# Minibinder variants against an SGNH domain-containing protein

The target was an SGNH domain-containing protein from Citrobacter sp. CFNIH10.

Target sequence: MNFINEIIKSESSIRTVIIGGVNNNPDNKYIDNFLKRIELISSTGKKIIIFYPHVKMNKNIKACFTRPLKPATQDCSTNEREVTEIRSNFTRLERAIRDRHPDVMFFDPNTVFCSKSGCSSVIDGLPVFRDDYKHFSEYASEKVGDKFFDWMEKENVSL

Starting binder, the first template: RNRRNSYSVYRVDDDDDILAVYYDDEDLGYAIYLVPDASDLDRLEDRLSEYADYDDDDNAFPFFRRR

Modelled complex:
Amino acid sequence: MNFINEIIKSESSIRTVIIGGVNNNPDNKYIDNFLKRIELISSTGKKIIIFYPHVKMNKNIKACFTRPLKPATQDCSTNEREVTEIRSNFTRLERAIRDRHPDVMFFDPNTVFCSKSGCSSVIDGLPVFRDDYKHFSEYASEKVGDKFFDWMEKENVSL
Amino acid sequence: RNRRNSYSVYRVDDDDDILAVYYDDEDLGYAIYLVPDASDLDRLEDRLSEYADYDDDDNAFPFFRRR
Repeated sequence: MNFINEIIKSESSIRTVIIGGVNNNPDNKYIDNFLKRIELISSTGKKIIIFYPHVKMNKNIKACFTRPLKPATQDCSTNEREVTEIRSNFTRLERAIRDRHPDVMFFDPNTVFCSKSGCSSVIDGLPVFRDDYKHFSEYASEKVGDKFFDWMEKENVSL
Repeated sequence: RNRRNSYSVYRVDDDDDILAVYYDDEDLGYAIYLVPDASDLDRLEDRLSEYADYDDDDNAFPFFRRR
């Protein structure tokens, strides 16, 4: 028995489960297993909030920044069309979740670095990502938290 | 493998602490954030510590401020 499943089932003080870091282009095996996780959590009556996966940046992050002796060699911004295409890779999992569990809520952390015109790897002069775009920087993570609380207030969501 | 299971504690905007658990089930790595009552936090940390290592480097849990 998976230890996280047992904790979720047995801990009544946990009213909300948030899931993040989800694969932005999941295959069938991933989707099937993720749906089993969602079904288990949903069966406990707990609220589920899923963070959309961040838009995948497909460049060497170090090439995106000017350093004292190495100018930036790559434009790491992503335009509106590219963002739409990348997000479409997640649509099959998203629809499967929404169809089966309409009470599941989704939050989009990409609003920290994305707008209607596209996404940037830099906000306020600081990098959005570390570790080859796998993780938000500390600064970006703080901004995600701020956006998440704004979203909860706007949508009348409580943890 | 304990190196794949880790947890951290994050503050969520003054009112709540979140127990963040990195979970890697075969090829299915994602983060699960548990939002307990504040009075249960220490007990849940103890329970989690049986299965996961506390991670004071927040590389695995990118969405919230470290407490």

All structures and binding outcomes here were computed, and none was checked by experiment.

## 1. Arg4Ser

Binder Arg4 sat in a loop, without a stable contact to the target. Per the model, Arg4Ser probably left affinity about the same, and the template was kept. Serine made no stable contact either, suggesting that the charge here mattered little.

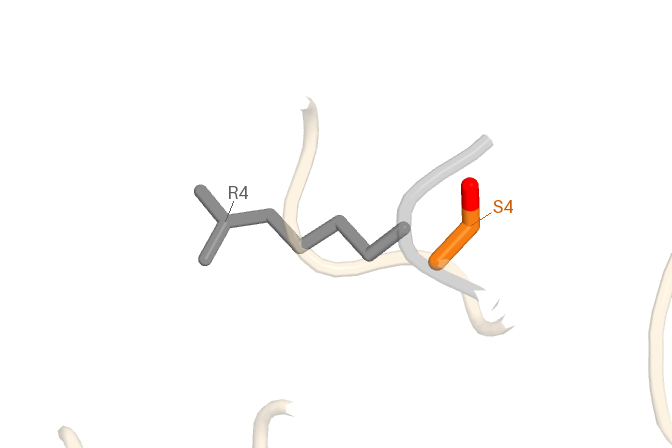
Arg4Ser, with the old side chain gray and the new one orange; target residues, blue in other close-ups, were too distant to draw. Each close-up shows one of several predicted models, with close polar atoms joined by dashes; a bond that most other predictions lack is treated as absent in the text.

## 2. Pro36Val

Pro36, in the binder's third strand, only grazed target Ser13 and Ile14. Under Pro36Val, predicted binding was better, and this variant became the template. Valine packed against target Ile14, and neighboring binder Val35 gained contact with target Ile18, although binder Asp40 lost its hydrogen bond to target Ser13. This strand paired with a target strand, so valine probably helped by combining a preference for extended backbones with a hydrophobic side chain.

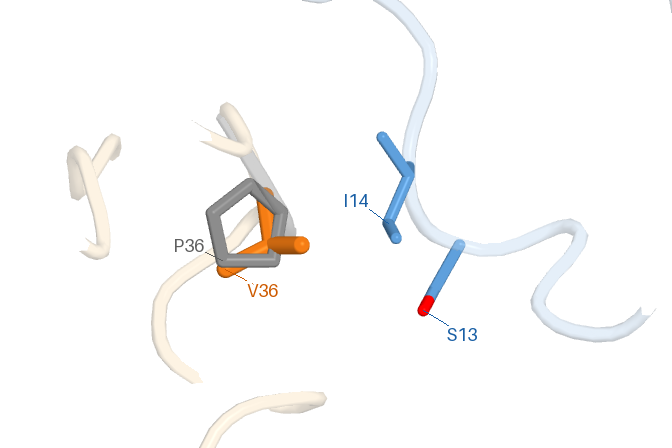
Pro36Val beside target Ser13 and Ile14.

## 3. Arg47Lys

From the binder's first helix, Arg47 lay against target Ile7 and Glu11, with a hydrogen bond to Ser10 and a salt bridge to Glu11. The binder carrying Arg47Lys roughly matched the template in predicted binding and was not adopted. Lysine preserved the packing and salt bridge, so the lost hydrogen bond appeared dispensable.

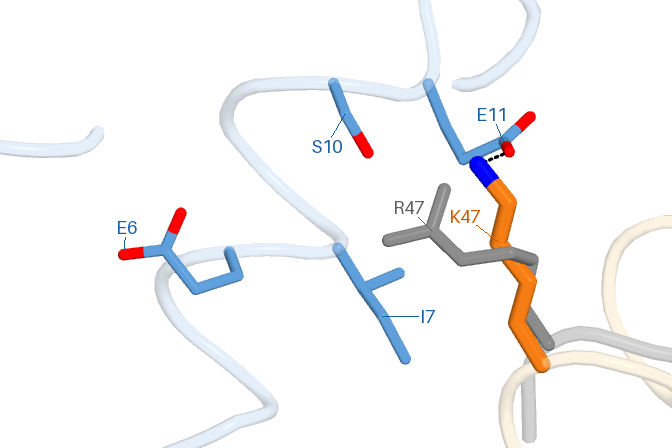
Arg47Lys with target Glu6, Ile7, Ser10 and Glu11.

## 4. Tyr23His + Phe63Glu

Tyr23, in the binder's second strand, rested on target Phe3 and Ile4, while binder loop residue Phe63 met target Phe51 and Val144. The Tyr23His + Phe63Glu variant was predicted to associate less readily than the template and was dropped. His23 held no lasting contact, and Glu63 merely brushed target Ser141 and Gly145. Lost aromatic packing on two hydrophobic patches was the likely cause, though the replacements' effects could not be separated.

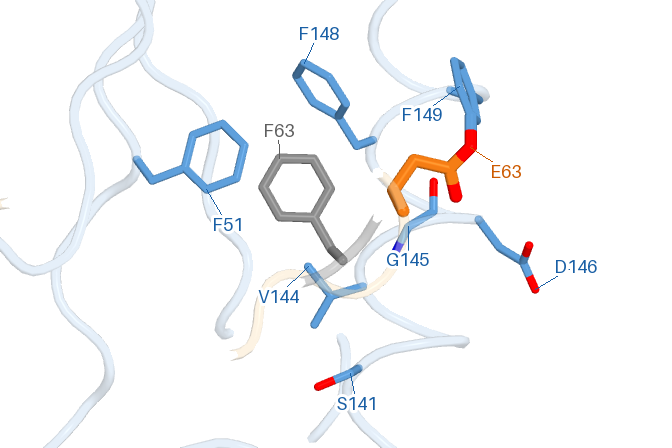
Phe63Glu among target residues including Phe51, Ser141, Val144 and Gly145.

## 5. Ala31Ser + Arg43Glu

Binder Ala31, in the third strand, shared a backbone hydrogen bond with target Gly20, and binder Arg43, in the first helix, formed a salt bridge with target Glu11. Per the model, Ala31Ser + Arg43Glu probably raised affinity, and both replacements entered the template. Ser31 kept the backbone bond, and binder Val36 gained packing on target Ser13. Glu43, however, put a negative charge near target Glu11, which would normally be unfavorable. The contacts did not explain the gain, and neither replacement could be credited alone.

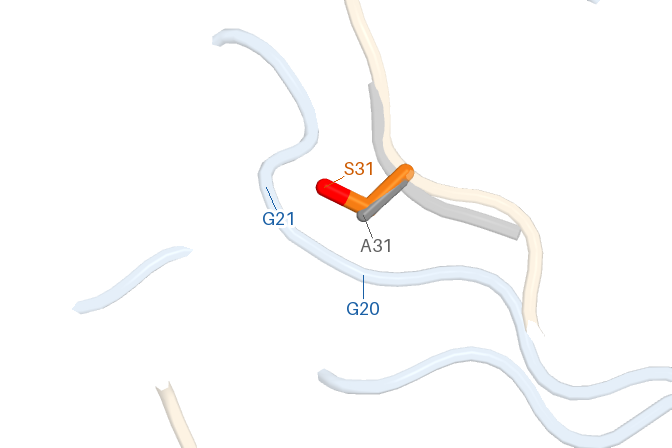
Ala31Ser beside target Gly20 and Gly21.

## 6. Leu34Phe

Leu34, in the binder's third strand, nestled against target Ile8 and Ile14. Under Leu34Phe, computed binding was essentially unaffected, so leucine stayed. The ring kept contact with target Ile14 and met Ile7 instead of Ile8. This hydrophobic patch seemed to accept a larger side chain without rewarding it.

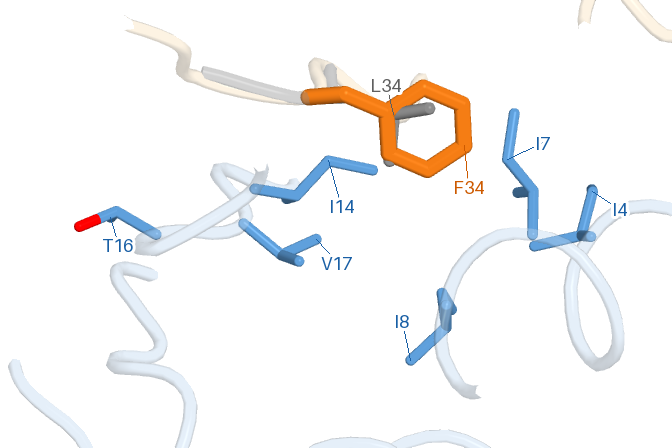
Leu34Phe among target residues including Ile7, Ile8 and Ile14.

## 7. Ala60Phe

Binder loop residue Ala60 had no persistent partner on the target. The binder carrying Ala60Phe performed about as well as the template in the prediction and was set aside. Phenylalanine reached target Arg130 and His135, but packing against these polar loop residues may have offered little hydrophobic burial.

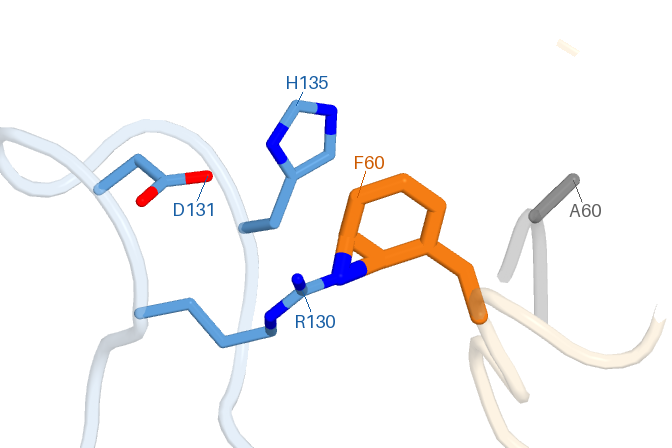
Ala60Phe with target Arg130, Asp131 and His135.

## 8. Asp58Glu

In the template, binder loop residue Asp58 made no consistent target contact. The Asp58Glu variant was expected to associate about as readily as the template, which stayed in place. Glutamate kept the charge and found no partner despite its longer reach, which probably explained the neutral result.

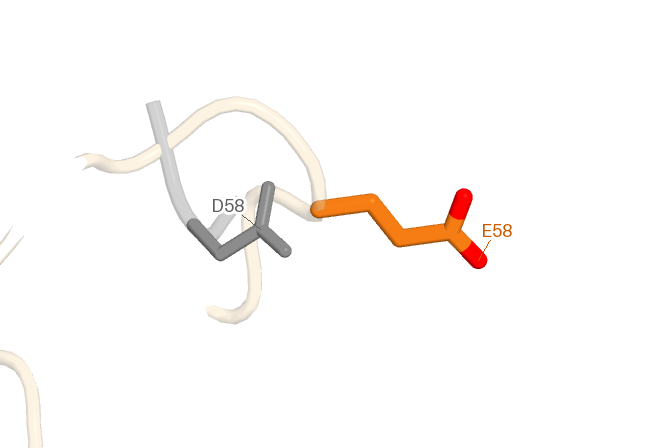
Asp58Glu, with the old binder overlaid on the new pose and no target residue near enough to draw.

## 9. Val12Ile

Val12, in a binder loop, leaned on target Phe149. Per the model, Val12Ile probably made little difference to affinity, and valine was retained. Isoleucine touched target Leu159 as well as Phe149, but valine apparently already supplied the useful packing.

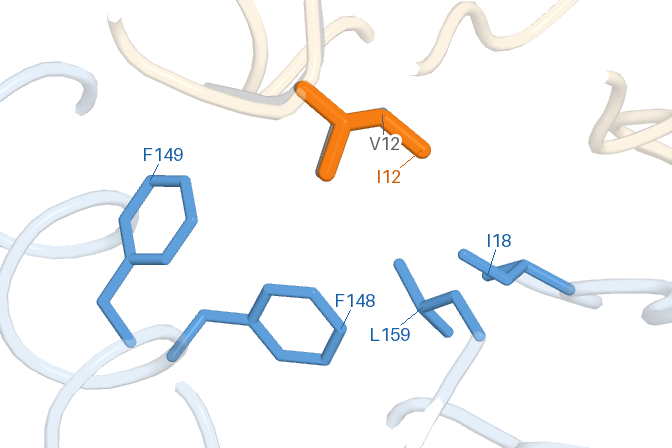
Val12Ile with target Ile18, Phe148, Phe149 and Leu159.

## 10. Tyr23Gln + Leu44Met

Binder Tyr23 covered target Phe3 and Ile4, while Leu44, in the binder's first helix, only skimmed target Ile7, Glu11 and Ile14. Under Tyr23Gln + Leu44Met, predicted binding was worse, and neither replacement was kept. Met44 packed against target Glu11 and Ile14, but Gln23 had no stable contact, and binder Tyr22 took up target Phe3 and Ile4 instead. Binder Arg47 also lost its packing on target Ile7. Both variants lacking Tyr23 had fared worse, suggesting that its ring mattered, although each included a second replacement.

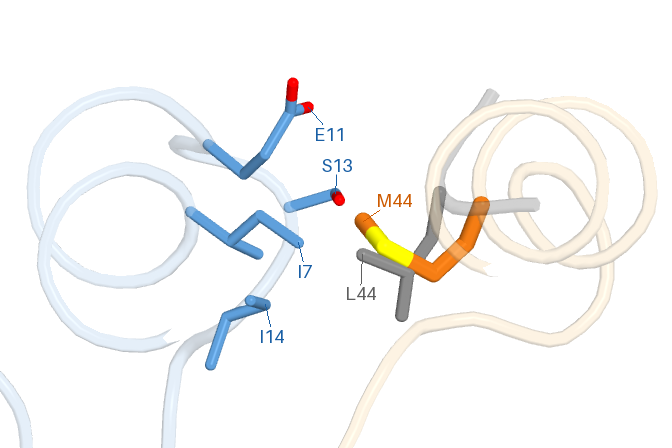
Leu44Met with target Ile7, Glu11, Ser13 and Ile14.

## 11. Tyr30Arg

Binder Tyr30, in the third strand, packed against target Ile19, Val22, Phe34 and Arg37 and hydrogen-bonded to that arginine. The binder carrying Tyr30Arg underperformed the template in modelled binding and was discarded. Arg30 made only glancing contact with target Gly20 and Gly21. Arginine probably could not fill the ring's largely hydrophobic site, and target Arg37 may have repelled it.

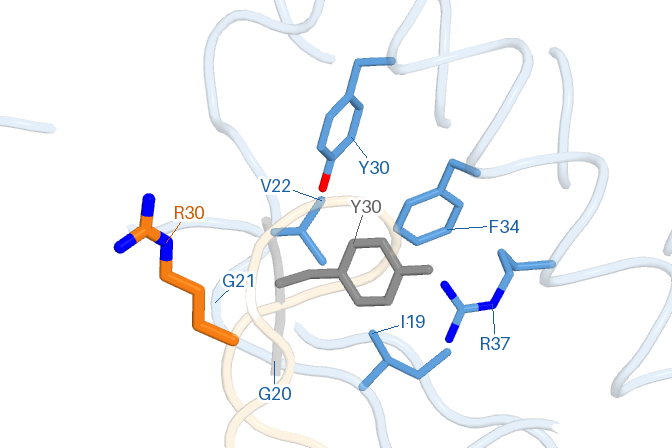
Binder Tyr30Arg among target residues including Ile19, Val22, Phe34 and Arg37.

## 12. Val35Glu

Val35, in the binder's third strand, paired its backbone with target Thr16 and packed against Thr16, Ile18 and Leu159. The Val35Glu variant was predicted to associate far less readily than the template and was not carried forward. Glutamate kept the backbone pairing and added hydrogen bonds and a salt bridge to target Arg15, but lost contact with Ile18. The cost of stripping water from a charge beside hydrophobic residues probably outweighed the new polar bonds.

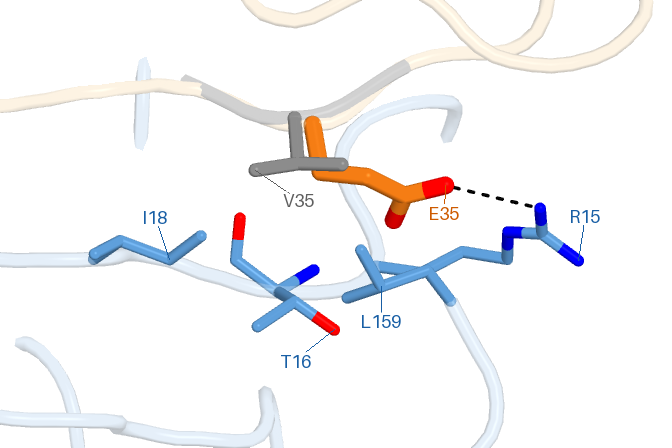
Val35Glu with target Arg15, Thr16, Ile18 and Leu159.

## 13. Ala60Phe + Pro62Ser

In the binder's C-terminal loop, Ala60 lacked a stable contact and Pro62 lightly touched target Phe136 and Ser141. Per the model, Ala60Phe + Pro62Ser probably did not shift affinity appreciably, and the template stood. Phe60 lay against target Arg130, while Ser62 had no regular partner. Neither position appeared to contribute much.

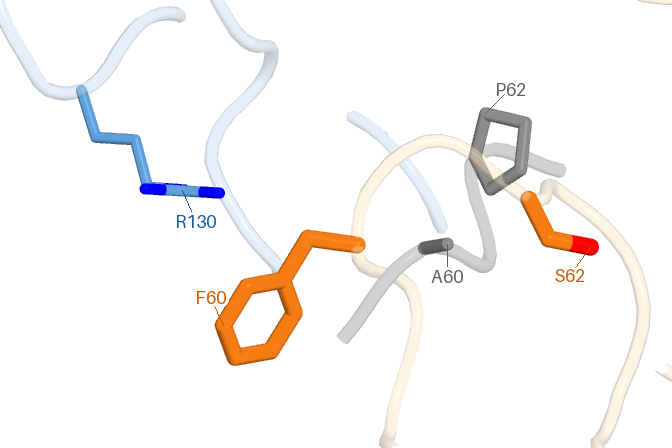
Ala60Phe + Pro62Ser near target Arg130, with the old binder overlaid on the new pose.

## 14. Leu34Arg

Binder Leu34 sat against target Ile8 and Ile14. Under Leu34Arg, predicted binding was far worse, and the template kept leucine. The variant could not be placed reliably on the target, so no new contacts could be assigned. A long, charged side chain was probably incompatible with the hydrophobic patch beside the paired strands.

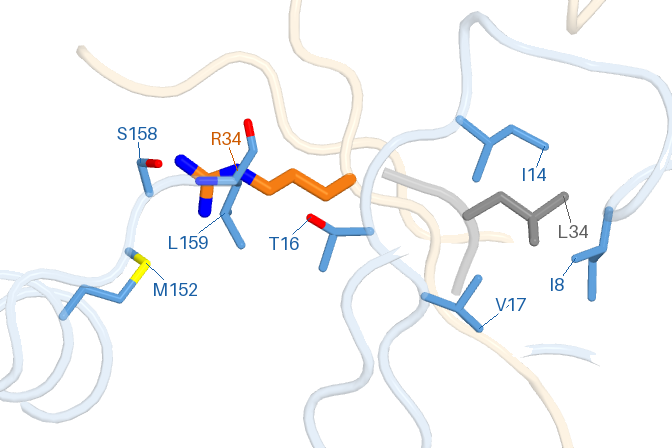
Leu34Arg overlaid on the earlier design's pose, with target residues including Ile8, Ile14 and Val17.

## 15. Val12Ser + Glu43Lys

Binder Val12 contacted target Phe149, and binder Glu43 lay near the like charge of target Glu11. The binder carrying Val12Ser + Glu43Lys fell short of the template in predicted binding and was dropped. Ser12 and Lys43 only grazed those respective partners, and binder Phe63 lost contact with target Val144. Weaker hydrophobic packing was a plausible cause, but an effect of the charge reversal could not be excluded.

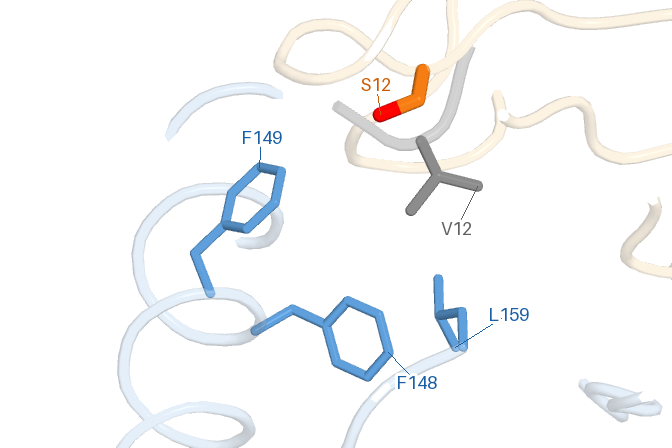
Val12Ser with target Phe148, Phe149 and Leu159.

## 16. Leu34Thr

The template's Leu34 still rested on target Ile8 and Ile14. The Leu34Thr variant was computed to associate about as readily as the template and was not adopted. Threonine kept both contacts, probably helped by its methyl group and its preference for strands. Alongside phenylalanine and arginine, it suggested that this position tolerated different sizes and a hydroxyl, but not a positive charge.

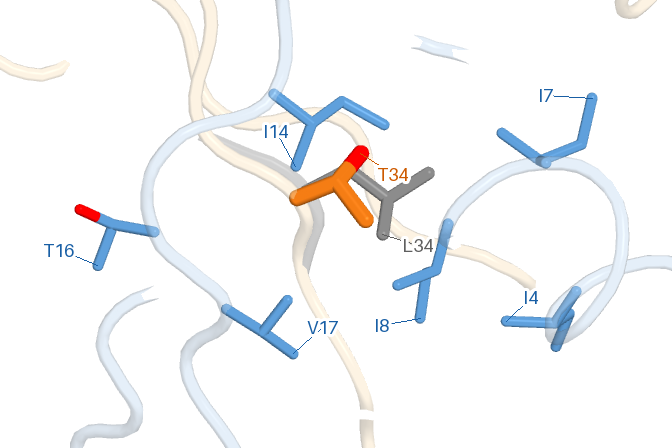
Leu34Thr among target residues including Ile8, Ile14 and Val17.

## 17. Leu28Asn

Binder loop residue Leu28 made only marginal contact with target Arg37. Per the model, Leu28Asn probably increased affinity, and the variant became the template. Asn28 itself just brushed target Asn2, Tyr30, Asn33 and Arg37. Nearby, binder Asp25 gained a hydrogen bond to target Asn2 and a salt bridge to Arg37, while binder Asn5 packed against target Phe3. The benefit may have been indirect, with a polar residue letting the loop settle against a polar surface.

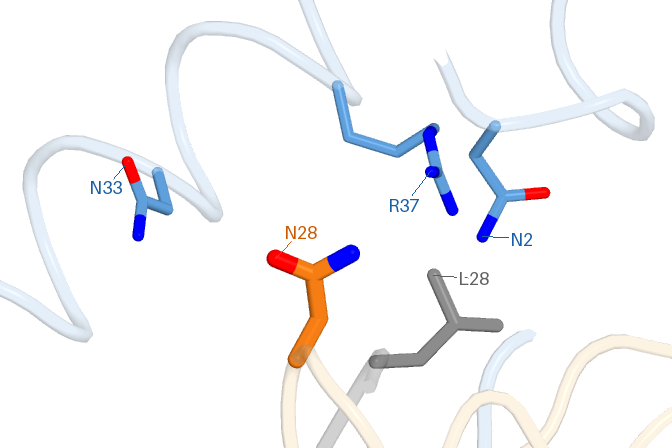
Leu28Asn with target Asn2, Asn33 and Arg37.

## The final design and what the predictions favored

The best design carried Leu28Asn + Ala31Ser + Pro36Val + Arg43Glu. It was predicted to bind far better than the starting binder, and its interface was modelled with confidence.

Final sequence: RNRRNSYSVYRVDDDDDILAVYYDDEDNGYSIYLVVDASDLDELEDRLSEYADYDDDDNAFPFFRRR

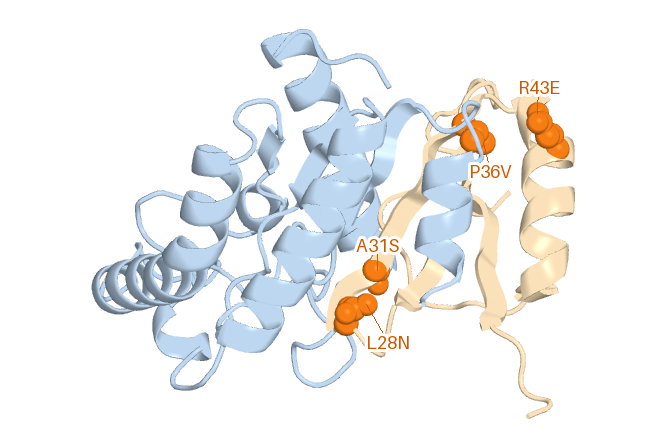
The final complex, with the target pale blue, the binder pale orange and side chains that differ from the start as orange spheres.

The predictions favored a binder whose third strand paired with the target backbone from Arg15 to Gly20, through binder positions 31, 33 and 35. Along that binder strand they preferred tyrosine at 30, an uncharged residue with some hydrophobic surface at 34, and valine at 35 and 36.

Around the strand, binder Tyr23 covered target Phe3 and Ile4, binder Phe63 met target Phe51, Phe136 and Val144, and binder Val12 lay on target Phe149. Aromatic residues at 23 and 63 and an aliphatic one at 12 seemed preferable, although the losses there all came from paired replacements. At the binder's polar edges, asparagine was favored over leucine at 28, and either arginine or lysine at 47 supplied the salt bridge to target Glu11.

Extra bulk at binder positions 12, 34 and 60 brought no predicted gain. The clearest thing to avoid was a charge where the pairing strand met hydrophobic target residues: arginine at binder position 30 weakened predicted binding, and arginine at 34 or glutamate at 35 weakened it greatly, even though the glutamate formed a new salt bridge.